Q: The target is a SUF system NifU family Fe-S cluster assembly protein from Candidatus Woesearchaeota.

Target sequence: MEEIYKENIIDHYKNPRNKREMTSADVVSKEHNPLCGDEVTMYFKVDNGTITEVSFTGEGCAISQAAVSLLTDLIKGKKIEEIKKLPAETVLELLGIQISHTRIRCALLGLKTIHNGFRDR

Starting nanobody, numbered sequentially along the chain: DVQLVESGGGLVQPGGSLRLSCAASGRTFSNYAMGWFRQAPGKEREFVVAIGRSGLTLDAVSLEGRFTISRDNAKNTVYLQINSLRPEDTAVYYCASGGNILYFDYEEEDAYDYWGQGTLVTVSS

A: Every structure here, and every gain, loss or lack of change, is a computed estimate rather than a measurement.

Q: What does the replacement T57S in the binder's CDR2 do?

A: It is predicted to be harmless, with no gain either. Thr57 only grazes the target's His101, and serine, a methyl group smaller, does the same. Elsewhere, the binder's framework residue Val61 loses contact with the target's Arg105, at no apparent cost. The starting sequence remains the baseline.

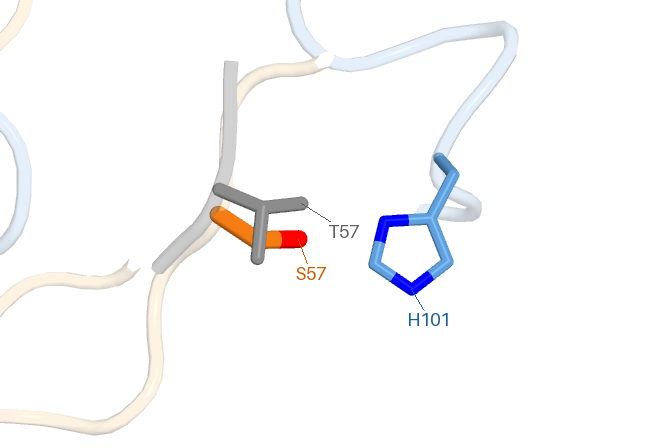
T57S beside the target's His101, with the old side chain gray, the new one orange and target residues blue. These views use one predicted model apiece and draw its polar contacts as dashes; the discussion ignores those that don't recur across predictions.

Q: How about L56M, next door in CDR2?

A: Predicted affinity falls. The binder's Leu56 rests against Leu92 and Ile104, two hydrophobic helix residues of the target. With methionine the complex cannot be modelled reliably, so there are no new contacts to compare. A compact, branched side chain may suit this patch better than a longer, more flexible one. Leu56 stays.

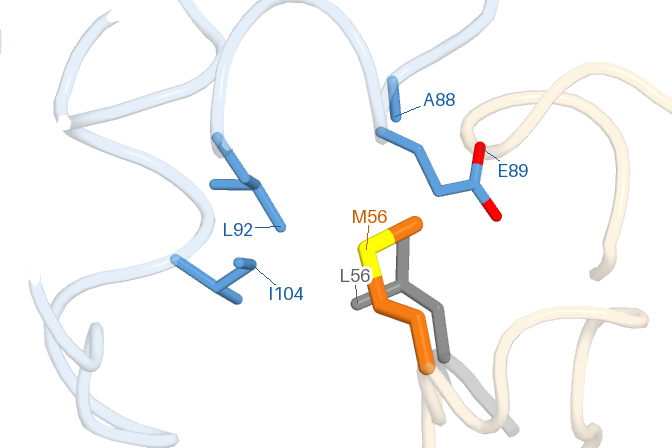
L56M with the target's Ala88, Glu89, Leu92 and Ile104.

Q: What happens with Y103F in CDR3?

A: This design is superior by the score. The binder's Tyr103 lies against the target's Ala88 and Leu108; phenylalanine keeps both contacts and adds the target's Ile104. All three are nonpolar, so removing the hydroxyl probably lets the ring settle more comfortably among them. Phe103 joins the baseline.

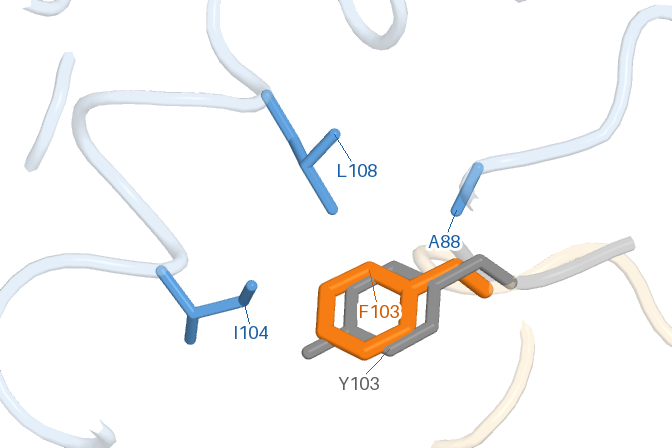
Y103F with the target's Ala88, Ile104 and Leu108.

Q: And F103L at the same position?

A: It is predicted to diminish binding sharply. Where Phe103 spans the target's Ala88, Ile104 and Leu108, the leucine design yields no trustworthy placement. Both tyrosine and phenylalanine support a modelled complex, which suggests that this site needs a broad, flat ring as well as hydrophobicity. Phe103 is kept.

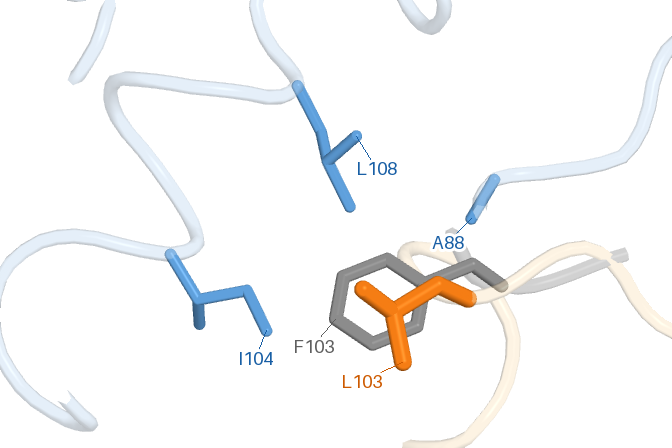
F103L with the target's Ala88, Ile104 and Leu108.

Q: How does a design with both S54H in CDR2 and L102Y in CDR3 fare?

A: It is far inferior by the score. In the baseline, the binder's Ser54 sits against the target's Glu89 and hydrogen-bonds to it, while the binder's Leu102 contacts the target's Lys85 and His115. The new design has no dependable arrangement. Either ring could crowd the interface, but the blame cannot be divided, and neither replacement is carried forward.

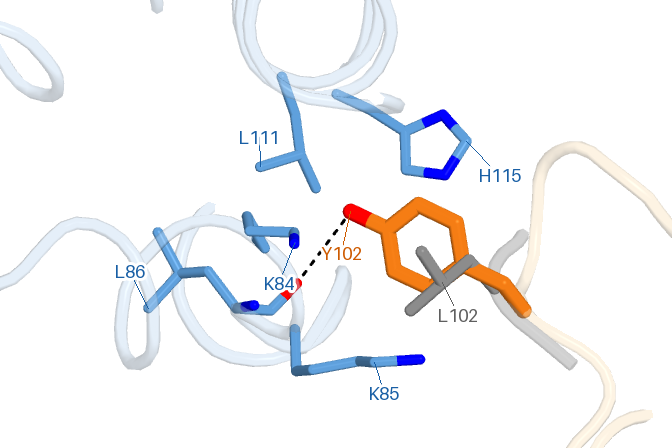
L102Y, one of the two replacements, with the target's Lys84, Lys85, Leu86, Leu111 and His115.

Q: What about L56F in CDR2?

A: Predicted affinity falls steeply. The position of this binder on the target is uncertain, so nothing shows whether phenylalanine can take over Leu56's contacts with the target's Leu92 and Ile104. Methionine and phenylalanine are both hydrophobic and both do worse, so leucine's size and shape seem to matter. The baseline is unchanged.

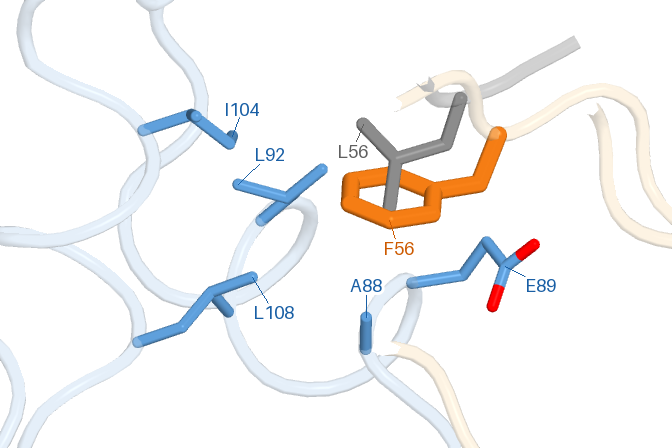
L56F with the target's Ala88, Glu89, Leu92, Ile104 and Leu108.

Q: What comes of T57W in CDR2?

A: It is predicted to boost binding greatly. Threonine hardly reaches the target's His101, whereas Trp57 lies against it and hydrogen-bonds to it through the binder's backbone. The binder's Asp59 also gains a salt bridge with the target's Arg105. The large indole probably gives the histidine a surface that neither threonine nor serine can offer, and may steady the loop. Trp57 enters the baseline.

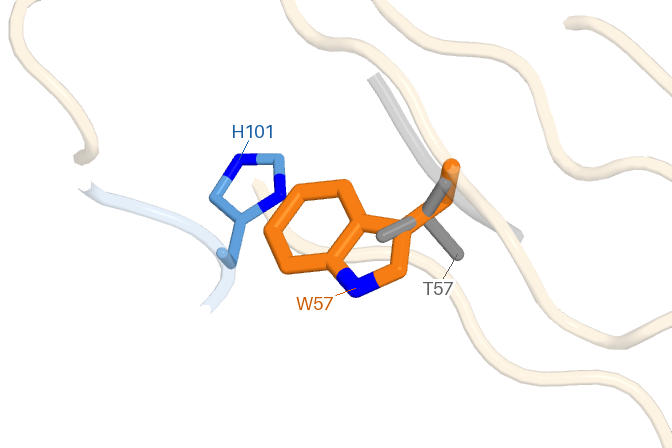
T57W with the target's His101.

Q: What is the effect of N100D and F104W together, both in CDR3?

A: Predicted affinity rises. The binder's position 100 makes no consistent contact with the target as asparagine or aspartate. Its Phe104 touches the target's Leu108 and Lys112; Trp104 keeps those, reaches the target's Arg105 and Leu111, and hydrogen-bonds to the backbone of Leu108. The salt bridge from the binder's Asp59 to the target's Arg105 disappears.

Tryptophan's larger ring and its NH donor offer a plausible explanation, but the replacements arrive together, so neither can be given the credit. Both go into the baseline.

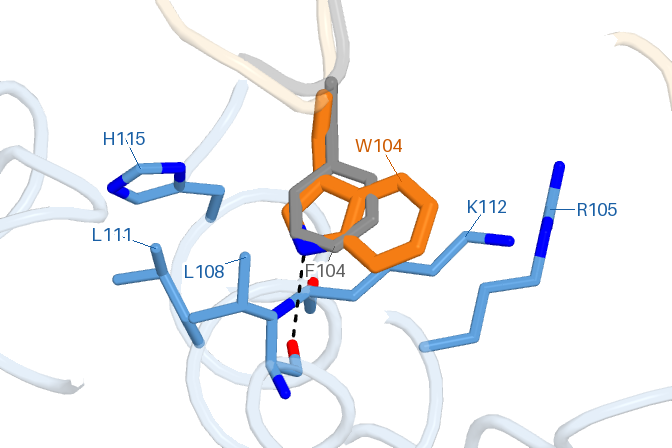
F104W, one of the two replacements, with the target's Arg105, Leu108, Leu111, Lys112 and His115.

Q: What does L102P do in CDR3?

A: Predicted affinity holds about level. Leu102's contact with the target's Lys85 is gone, and proline only brushes the target's His115. Meanwhile the binder's Trp104 gains contact with that histidine and its Asp105 hydrogen-bonds to it, which may make up the difference. The baseline keeps Leu102.

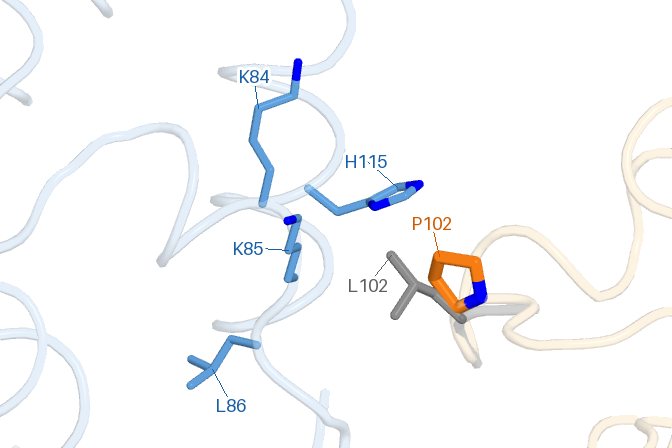
L102P with the target's Lys84, Lys85, Leu86 and His115.

Q: How does L58W in CDR2 turn out?

A: It is predicted to be very harmful. The binder's Leu58 has only glancing contact with the target's His101 and Arg105, while tryptophan presses against the target's Ile104 and Arg105. But the binder's Phe103 loses the target's Ile104, and Trp104, though it picks up the target's His115, loses both Arg105 and the hydrogen bond to the Leu108 backbone. The new ring seems to compete with CDR3 for the same surface, gaining contacts at the expense of better ones. Leu58 stays.

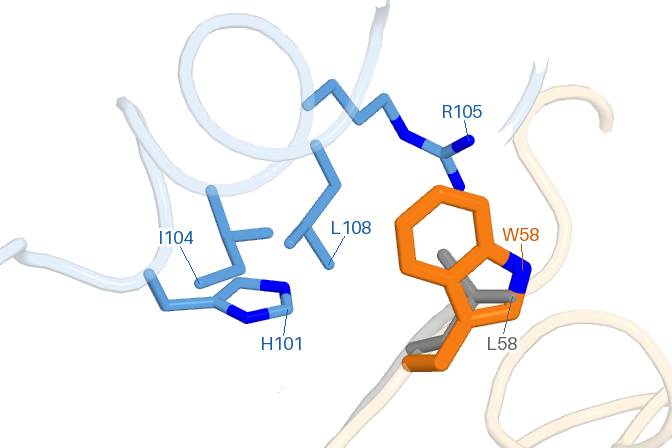
L58W with the target's His101, Ile104, Arg105 and Leu108.

Q: And W104E in CDR3?

A: Predicted affinity falls a long way. Glutamate keeps contact with the target's Lys112, touches and hydrogen-bonds to its His115, and forms a salt bridge with its Arg119. It gives up tryptophan's contacts with the target's Arg105, Leu108 and Leu111, including the backbone hydrogen bond.

Other binder residues change partners too. Leu56 loses the target's Leu92, Phe103 trades the target's Ile104 for Leu111 and Lys112, and Leu58 comes against the target's Arg105. Pairing with a positive charge apparently cannot make up for an aromatic ring covering the helix. Trp104 is retained.

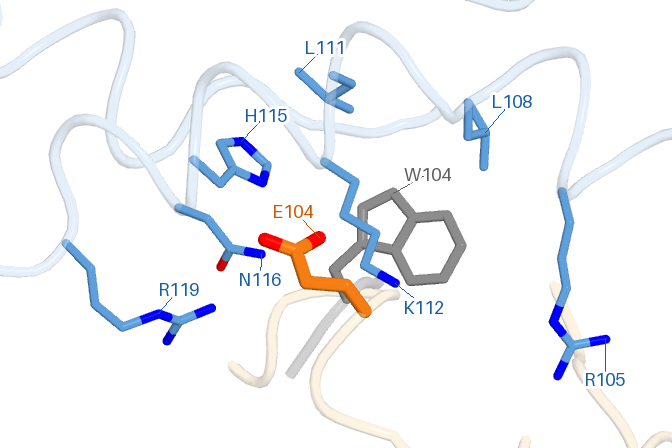
W104E with the target's Arg105, Leu108, Leu111, Lys112, His115, Asn116 and Arg119.

Q: What about E108D, further along CDR3?

A: The design is neither superior nor inferior by the score. Neither glutamate nor aspartate at the binder's position 108 has a lasting contact with the target, so shortening the side chain while keeping its charge has little to disturb. The baseline keeps Glu108.

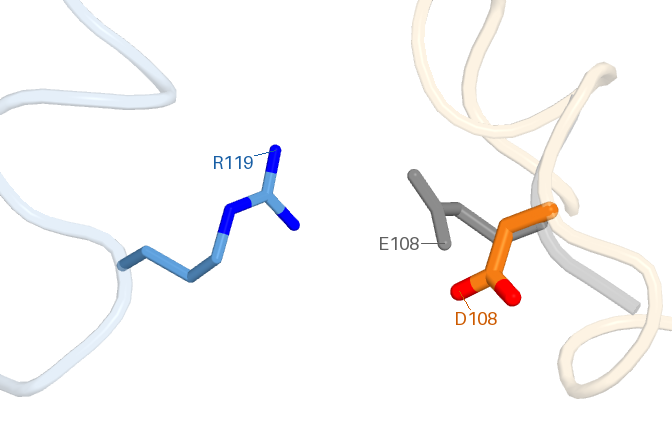
E108D with the target's Arg119.

Q: What does L102N do in CDR3?

A: It is predicted to leave binding much as it is. Asparagine rests against the target's His115 instead of Lys85. As with proline, the binder's Trp104 and Asp105 gain a contact and a hydrogen bond, respectively, with that histidine. The position evidently need not be hydrophobic, but with no advantage in changing it, Leu102 remains.

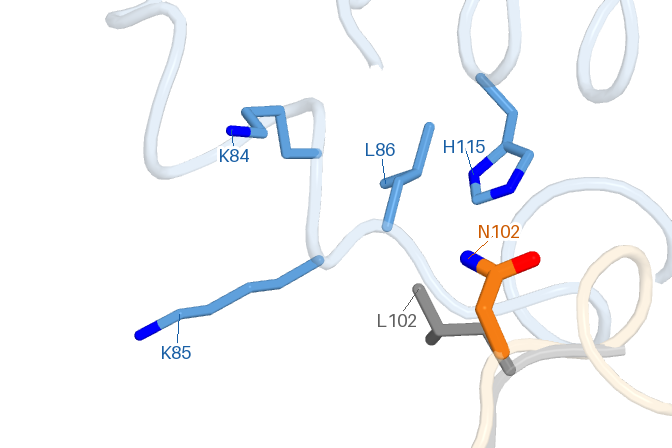
L102N with the target's Lys84, Lys85, Leu86 and His115.

Q: What happens with W57T, which restores the original CDR2 residue?

A: The reversal is predicted to diminish binding. Thr57 makes a hydrogen bond to the target's His101 in this design, but tryptophan's close packing and backbone hydrogen bond are lost. This supports the idea that covering the histidine is worth more than a polar contact alone. Trp57 stays in the baseline.

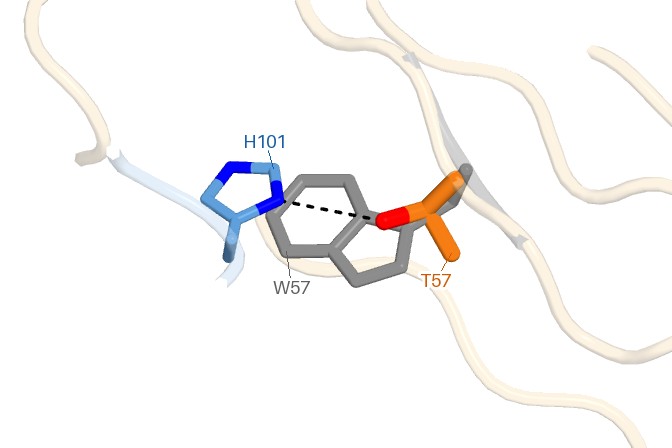
W57T with the target's His101.

Q: How does L102D in CDR3 compare with the baseline?

A: It is inferior by the score. Aspartate loses Leu102's contact with the target's Lys85 and only skims the target's Lys84 and His115, forming no salt bridge. Losing Lys85 is unlikely to be the whole reason, since proline and asparagine lose it harmlessly. An unpaired charge may be costly here, and the extra His115 contacts seen in those two designs do not appear. Leu102 is kept.

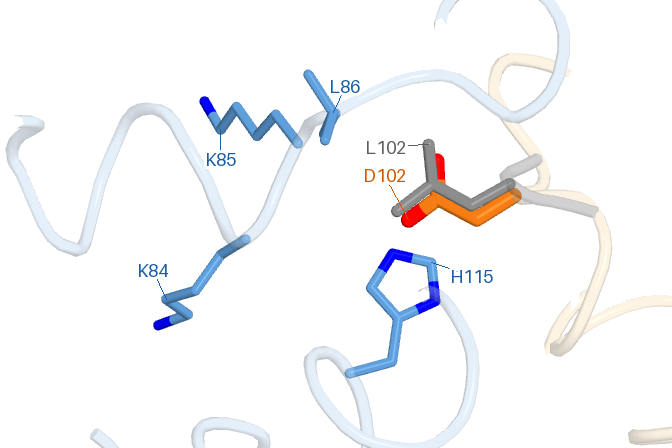
L102D with the target's Lys84, Lys85, Leu86 and His115.

Q: And L58P in CDR2?

A: It is predicted to be severely harmful. No reliable complex emerges, and Leu58's faint contacts with the target's His101 and Arg105 hardly explain so large a loss. Proline restricts the backbone and lacks an amide hydrogen, so it may distort the loop that presents the binder's Leu56, Trp57 and Asp59. The baseline stands.

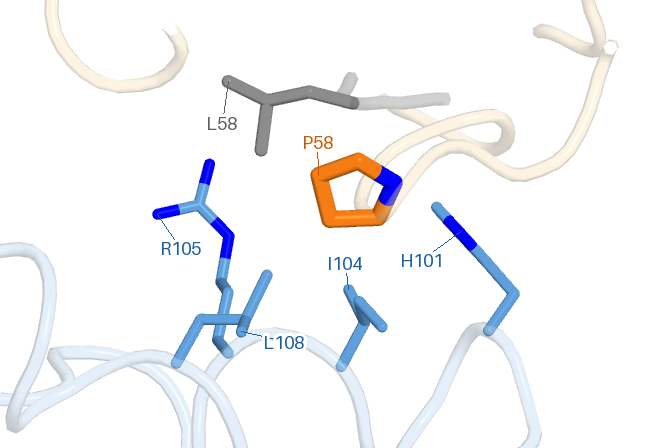
L58P laid onto the earlier design's pose, with the target's His101, Ile104, Arg105 and Leu108.

Q: Which design is the best overall?

A: The one carrying T57W, N100D, Y103F and F104W. It is far superior to the start by the score, and its interface is predicted with confidence.

Final sequence: DVQLVESGGGLVQPGGSLRLSCAASGRTFSNYAMGWFRQAPGKEREFVVAIGRSGLWLDAVSLEGRFTISRDNAKNTVYLQINSLRPEDTAVYYCASGGDILFWDYEEEDAYDYWGQGTLVTVSS

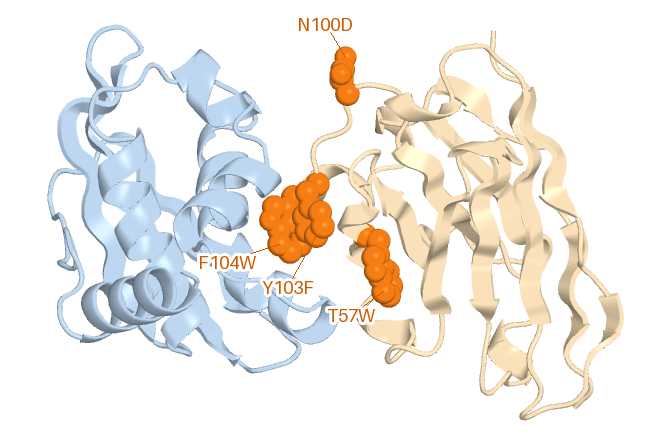
The whole final complex, with the target pale blue, the binder pale orange and the side chains that differ from the start as orange spheres.

Q: What does this target want from a binder?

A: The predictions favor close coverage of a largely helical surface by CDR2 and CDR3, with three aromatic rings prominent. These are tryptophan at binder position 57 against the target's His101, phenylalanine at 103 across the target's Ala88, Ile104 and Leu108, and a large ring at 104, tryptophan in the best design, over the target's Arg105, Leu108, Leu111 and Lys112. Position 56 favors leucine against the target's Leu92 and Ile104.

Around these, the binder's Ser54 hydrogen-bonds to the target's Glu89, its Asp59 hydrogen-bonds to the target's His101 and Arg105, and its Val61 meets the target's Pro34, Leu35 and Arg105, though none of the three is tested alone. Binder position 102 accepts leucine, proline or asparagine, and 108 accepts either acidic residue.

The predictions argue against methionine or phenylalanine at binder position 56, small residues at 57, tryptophan or proline at 58, aspartate at 102, leucine at 103, and histidine at 54 combined with tyrosine at 102. They also disfavor trading the ring at 104 for glutamate, even though it gains a salt bridge.